Engineer: The target is a DUF86 domain-containing protein from Actinomycetota: MTASRDDRLRRRLRDLQRFADDAAYTVELGAAAYLEDSSYGRVLRNNGRHIVVQVATVVEKLPPEFKAEYPDVDWVAIGRMRNLIAHHYDNVDDRLVFAALQRRIPALIERLFRDNGAS

The starting nanobody, numbered sequentially along its chain, is: QVQLQESGGGLVQPGGSLRLSCAASGFTFSDYPMSWVRQAPGEGREWVSYINANGDIIYYADSVKGRFTIARDNVKNTLYLLMDSLKSDDTAVYYCARDPFAFVGGVDVDGLDVWGQGTQVTVSS

Folding the sequences together gives this model.
Amino acid sequence: MTASRDDRLRRRLRDLQRFADDAAYTVELGAAAYLEDSSYGRVLRNNGRHIVVQVATVVEKLPPEFKAEYPDVDWVAIGRMRNLIAHHYDNVDDRLVFAALQRRIPALIERLFRDNGAS
Amino acid sequence: QVQLQESGGGLVQPGGSLRLSCAASGFTFSDYPMSWVRQAPGEGREWVSYINANGDIIYYADSVKGRFTIARDNVKNTLYLLMDSLKSDDTAVYYCARDPFAFVGGVDVDGLDVWGQGTQVTVSS
Repeated sequence: MTASRDDRLRRRLRDLQRFADDAAYTVELGAAAYLEDSSYGRVLRNNGRHIVVQVATVVEKLPPEFKAEYPDVDWVAIGRMRNLIAHHYDNVDDRLVFAALQRRIPALIERLFRDNGAS
Repeated sequence: QVQLQESGGGLVQPGGSLRLSCAASGFTFSDYPMSWVRQAPGEGREWVSYINANGDIIYYADSVKGRFTIARDNVKNTLYLLMDSLKSDDTAVYYCARDPFAFVGGVDVDGLDVWGQGTQVTVSS
């Protein structure tokens, strides 16, 4: 089952890269547009929340032995982030979601792909 | 009401030591990573140190590594910064801050959602 597990790991790492790409695109549209009190801003904020939730969901499915190779990553905190967004939707601070898209998610992906190189 | 309150700042000579404390209330302290951030007069905020919720992942800025020690007491809901070998460059207002989204080091301040009022540290001969 090692080959099948390796294939799932590779797929999940590719999903993370795709979500990081989506985060970068969202950030390039700008914080002003993202936080704007408008339908456009609301679409962007819903997209941003979805990206964060999906990253956390994929991370939860990563094998424990893979996570053990990255002891400097706070894997527990990623799950907490998802729970805050998913369970407290009306109280989500979208400035913090934007900061996660801009810096936190890219930093995670850079850390994982710098040493792993999977795609 | 979510609050962070720093204490323990003061005037100290170069080479001296201080211990800063940050009392947390109004939230479940043990659920959140925490950071120390400092701001010197006329400068931007500089991230100093990070500790995760469980206390087993710790990062330091290069400027303080080996001299400062971050710690937390989840029973007393208190964050600490032990500062040794203080230099004039360490003169700043020191803030504790809550970091709800950190998972790969706390090298930026933009993700910090709750801040204390700050405590002044002055290193002067």

Analyst: Every structure and binding effect here is computed by a prediction model, not measured.

Engineer: True or false: Y59F in CDR2, together with D113S in CDR3, costs the binder some of its binding.

Analyst: True, predicted binding drops. In the starting design, binder Y59 hydrogen-bonds to the backbone of target D72, and binder D113 rests against target L96. Phenylalanine lacks the hydroxyl for that bond, and serine is shorter and uncharged. Either loss could matter, but the variant has no reliable pose to inspect.

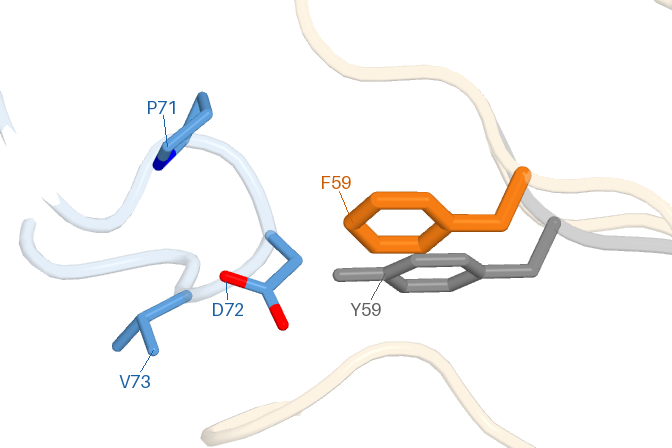
Y59F is shown near target P71, D72 and V73, with the old side chain gray, the new one orange and target residues blue. The close-ups each come from a single predicted structure, whose polar contacts are dashed; the text counts only contacts that most of the models share.

Engineer: Does D113E alone compromise recognition of the target?

Analyst: No, predicted recognition is about the same. Glutamate keeps the negative charge and still meets target L96, so the extra length seems tolerated. Elsewhere, binder F101 trades target V97 for A100, and binder F103 loses its packing against target D74 and L108. The starting sequence remains the working design.

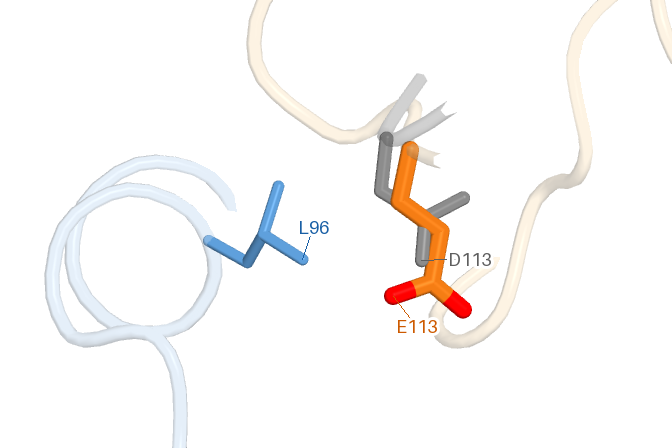
D113E is shown beside target L96.

Engineer: Does the CDR3 variant with F101Y and F103E weaken or strengthen the association?

Analyst: It weakens the predicted association greatly, leaving no dependable pose. Binder F101 ordinarily sits against target M81, L96 and V97. Binder F103 lies against target D74, I78, M81, R104 and L108, with a backbone-to-backbone hydrogen bond to D74. Burying a hydroxyl and a charge in these largely nonpolar surroundings may be costly, though their effects can't be separated.

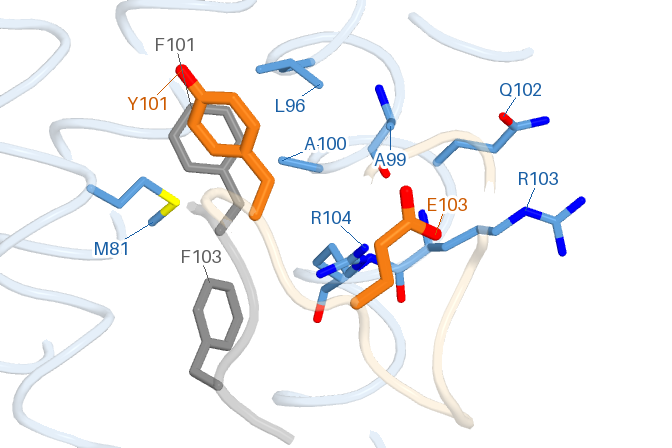
F101Y and F103E are laid onto the earlier pose near target M81, L96, A100 and R104.

Engineer: Where does Y50N in CDR2, paired with F103R, land relative to the working design?

Analyst: Far below it in predicted binding, and the binder can't be placed with confidence. Binder Y50 only grazes target D74, whereas F103 sits well within the interface. Arginine would bring a positive charge near target R104 and its hydrophobic neighbors, a plausible penalty, but losing the tyrosine ring may also contribute.

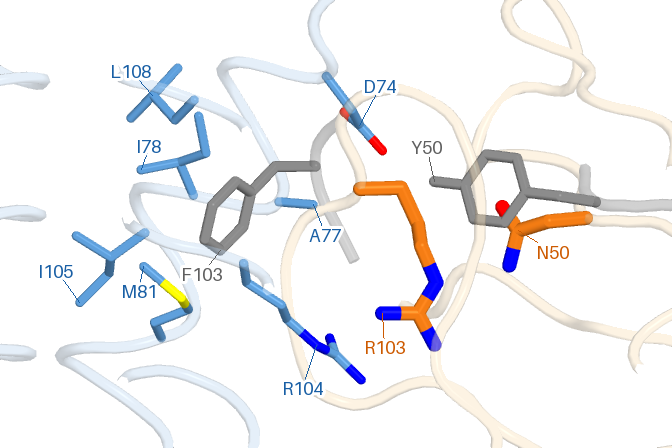
F103R and Y50N are shown with target D74, I78, M81, R104 and L108.

Engineer: Tell me what G111Q in CDR3 does to affinity.

Analyst: It lowers predicted affinity sharply. Binder G111 just brushes target L96, A99 and R104, and with glutamine no trustworthy pose emerges. Such light contacts don't explain the loss. There may be no room for a side chain, or the loop may need a backbone shape that favors glycine.

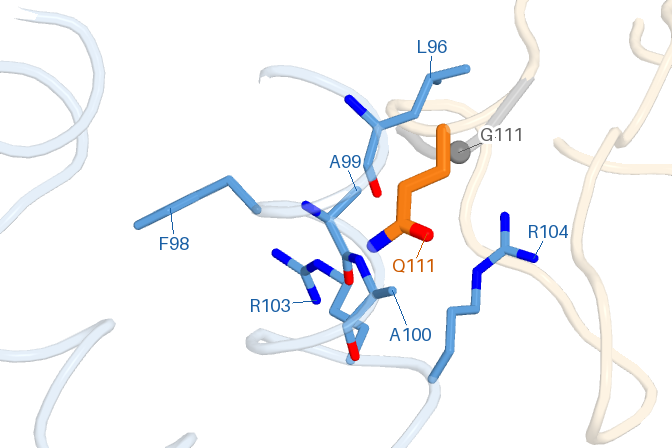
G111Q is overlaid on the earlier pose near target L96, A99, R103 and R104.

Engineer: Do A102G and F103G, both in CDR3, leave binding unchanged?

Analyst: No, predicted binding goes up, and both substitutions enter the working design. Binder A102 only skims target D74, A77 and R104, while G102 hydrogen-bonds to R104 through its backbone. Binder G103 gives up the ring's packing but keeps the backbone bond to target D74. Binder F101 also gains target R104 and loses V97, and binder D110 loses its salt bridge to target R103.

So the ring is dispensable in this pairing, despite its extensive contacts. The glycines may let the backbone fit the target better, though neither can be credited alone.

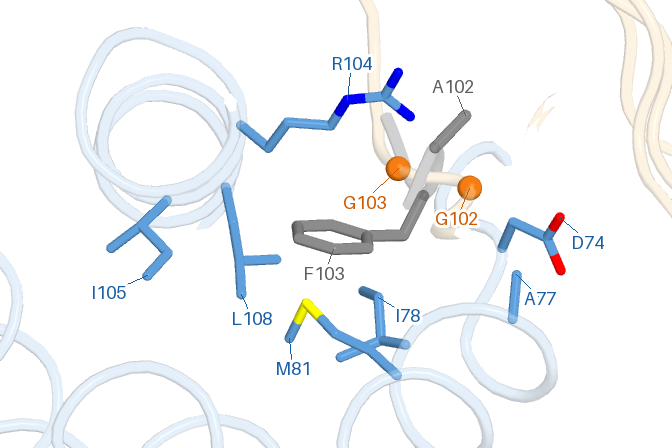
A102G and F103G are shown among target D74, A77, I78, M81 and R104.

Engineer: True or false: F101I with G103E costs the binder some binding.

Analyst: True, and the predicted loss is large. Binder F101 now contacts target M81, L84, L96 and R104, and isoleucine keeps all but L96. Binder E103 forms a salt bridge with target R104, but the backbone bond to target D74 disappears. That bond may be worth more than the new charge pair, although the branched isoleucine could also be responsible.

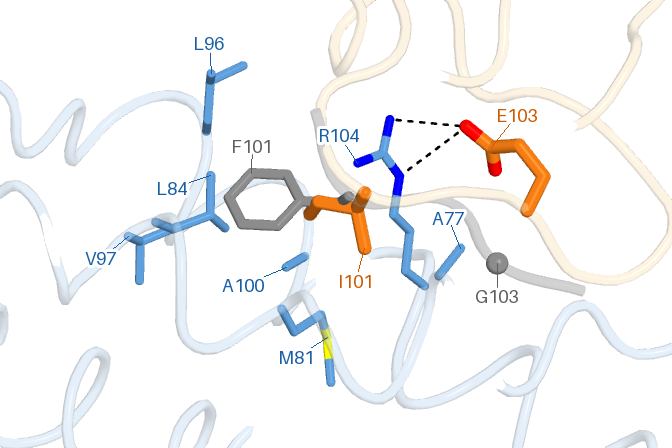
F101I and G103E are shown with target M81, L84, L96 and R104.

Engineer: Does N52Y in CDR2, combined with G102D in CDR3, compromise recognition?

Analyst: Yes, predicted recognition suffers badly, and the binding arrangement becomes uncertain. In the working design, binder N52 rests on target D74, and the backbone of binder G102 bonds to target R104. Aspartate near arginine sounds attractive, but it would restrict the backbone, while the bulky tyrosine could crowd D74. Either explanation is an inference.

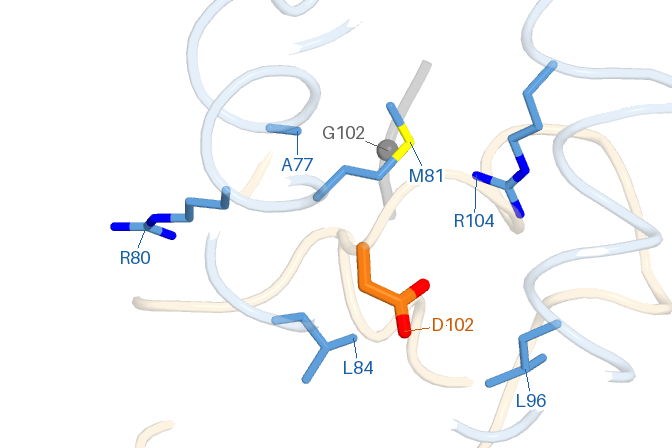
G102D is laid onto the earlier pose near target A77, R80, M81 and R104.

Engineer: Do G102Q and G105V, in that same CDR3 stretch, weaken or strengthen the association?

Analyst: They weaken it greatly in the prediction. Binder Q102 leans against target R104 instead of making the backbone hydrogen bond. Binder G105 has only a glancing contact with target A107, and valine adds just a brush with target D72. Binder D31 gains packing against target R80, but binder F101 loses target R104 and binder V104 loses target R111. This suggests that replacing these glycines changes how the loop sits.

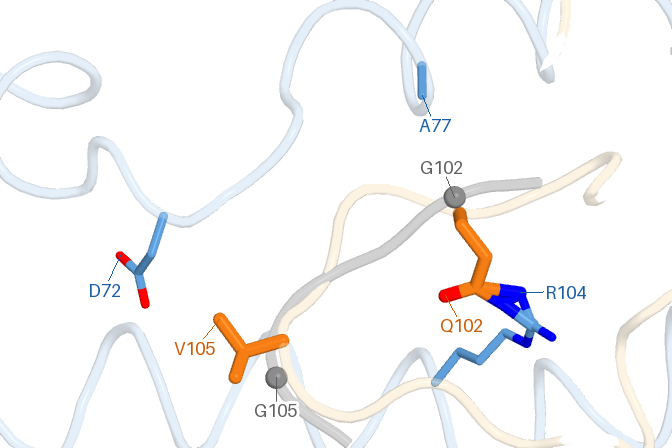
G102Q and G105V are shown with target D72, A77 and R104.

Engineer: Where does the CDR3 variant D108F land against the working design?

Analyst: On par in predicted binding, so D108 stays. The aspartate forms salt bridges with target R103 and R104. Phenylalanine instead lies against those arginines and target A107, while binder D110 regains its salt bridge to R103. Arginine can pair with an aromatic ring as well as an acid, so the exchanges may roughly cancel.

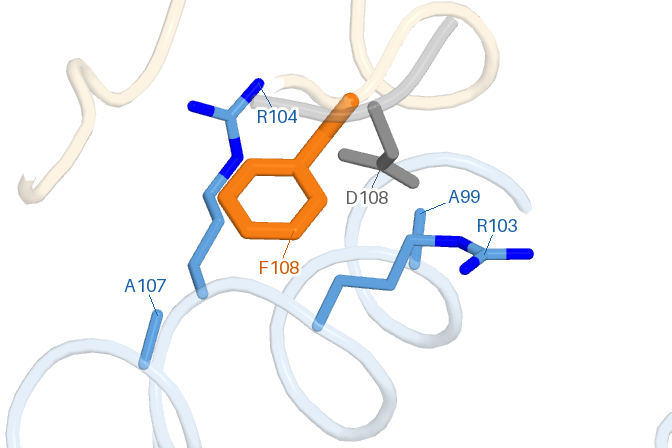
D108F is shown near target A99, R103, R104 and A107.

Engineer: Tell me what N52S in CDR2 does to affinity.

Analyst: It raises predicted affinity and joins the working design. Binder N52 presses against target D74, whereas the smaller serine hardly reaches it. Binder F101 also loses contact with target R104, so the contacts don't account for the gain. Relief of crowding around D74 is one possibility, consistent with the poor showing of the variant containing N52Y.

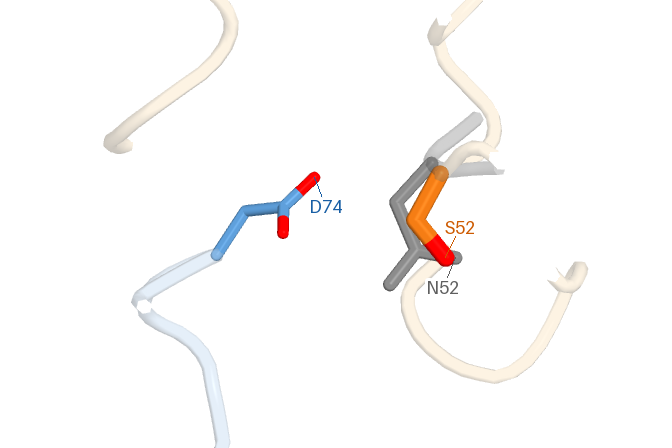
N52S is shown beside target D74.

Engineer: Does P33D in CDR1, with G103W in CDR3, leave binding unchanged?

Analyst: No, predicted binding falls steeply, with no credible pose. Beforehand, binder P33 sits against target A77, and binder G103 makes its backbone bond to target D74. The new aspartate might repel D74, and tryptophan might be too large even for a site that accommodates phenylalanine. The pair doesn't reveal which matters more.

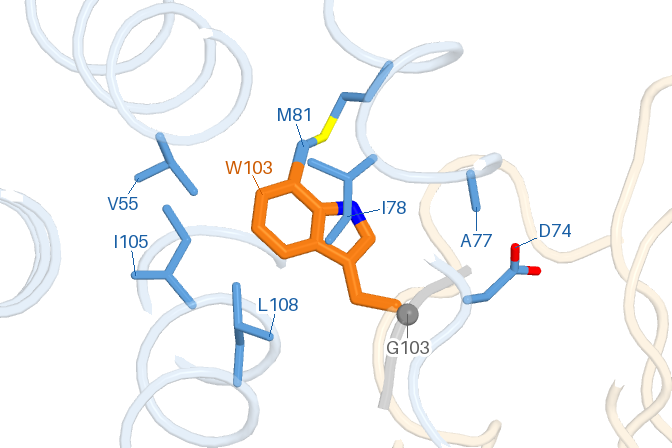
G103W is shown among target D74, A77, I78, M81 and L108.

Engineer: True or false: I57D in CDR2 costs the binder some binding.

Analyst: True, a great deal of predicted binding is lost. Binder I57 rests against target D74, and aspartate replaces that packing with a negative charge close to another. Repulsion is the likely cause. Binder D108 also loses its salt bridge to target R104, although binder F101 regains contact with that arginine.

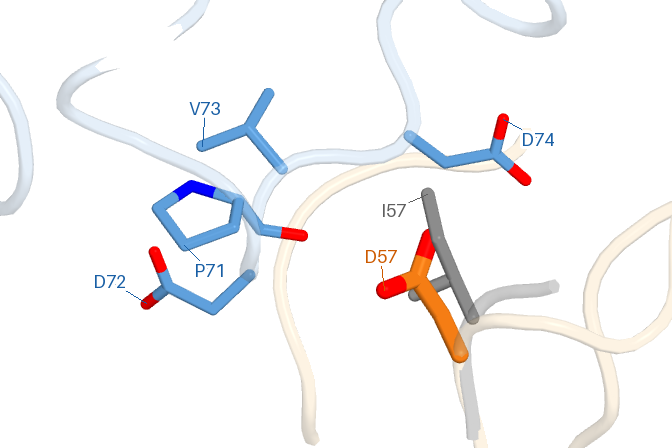
I57D is shown beside target P71, D72, V73 and D74.

Engineer: Does D113V in CDR3 compromise recognition?

Analyst: Yes, severely in the prediction. Binder D113 touches target L96, and with valine no reliable complex emerges. Valine might seem a natural partner for leucine, so that contact doesn't explain the result. With glutamate tolerated and the serine-containing variant worse, this position seems to prefer an acid, perhaps to support the loop's shape.

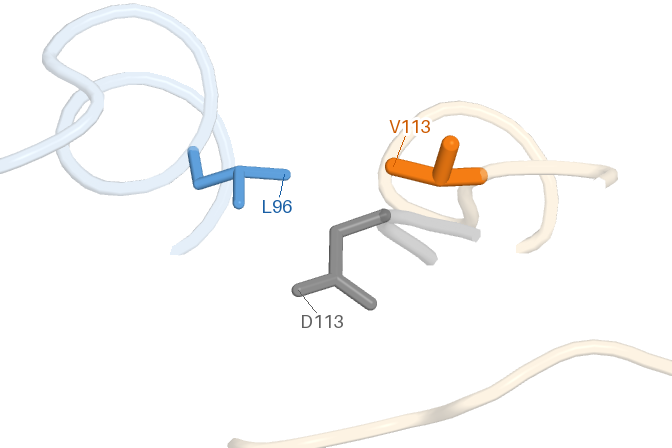
D113V is overlaid on the earlier pose beside target L96.

Engineer: Does P33S in CDR1, with F101L in CDR3, weaken or strengthen the association?

Analyst: It strengthens the predicted association, and both substitutions are kept. Where binder P33 rests on target A77, serine hydrogen-bonds to target D74. Binder L101 keeps phenylalanine's contacts with target M81 and A100, gives up L96, and adds L84 and R104. Binder P100 now meets target L84, binder V107 meets target R104, and binder D108 gains a backbone hydrogen bond to that arginine. A hydroxyl suits the acidic D74, and leucine may seat the loop better, but their contributions aren't isolated.

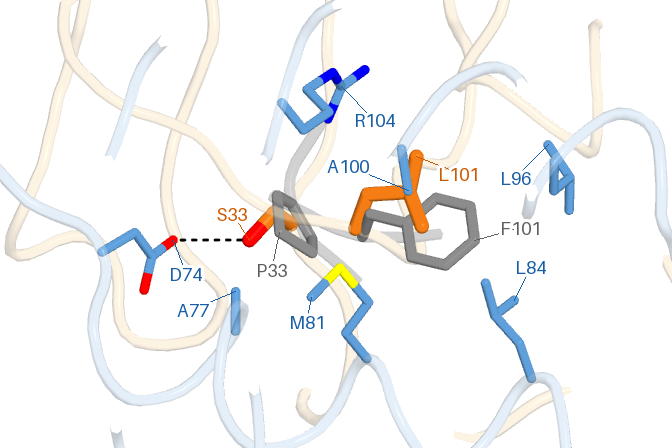
F101L and P33S are shown with target D74, A77, M81, L84, A100 and R104.

Engineer: Which design is best overall?

Analyst: The one carrying P33S, N52S, F101L, A102G and F103G: QVQLQESGGGLVQPGGSLRLSCAASGFTFSDYSMSWVRQAPGEGREWVSYISANGDIIYYADSVKGRFTIARDNVKNTLYLLMDSLKSDDTAVYYCARDPLGGVGGVDVDGLDVWGQGTQVTVSS

It is predicted to bind far better than the starting design, with a confidently modelled interface.

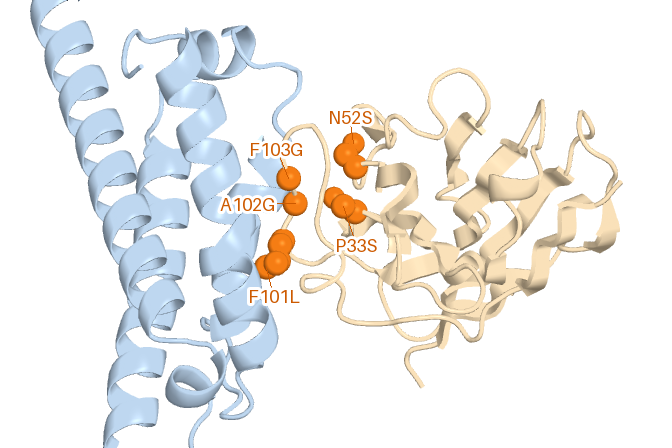
The whole final complex is shown with the target pale blue, the binder pale orange and the side chains that differ from the start as orange spheres.

Engineer: What does this target want from a binder?

Analyst: Around target D74, the predictions favor neutral partners: hydrogen bonds from binder S33, Y50 and the G103 backbone, packing from I57, and a small serine at 52. Nearby, binder Y59 offers its hydroxyl to the backbone of target D72.

Along the target's helices, they favor aliphatic packing beside a glycine-rich stretch. Binder P100 meets target L84, binder L101 covers target M81, L84 and A100, and binder V104 lies against target V73, L108 and R111. The backbone of binder G102 bonds to target R104. Acids complement the arginines, with binder D31 at target R80 and binder D99 and D108 at target R104, though phenylalanine does about as well at 108.

The predictions also favor keeping binder G111 and an acid at 113, and avoiding an acid at 57. Charged residues or tryptophan at 103, larger side chains at 102 or 105, and tyrosine at 52 look unfavorable too, though that evidence comes only from paired substitutions.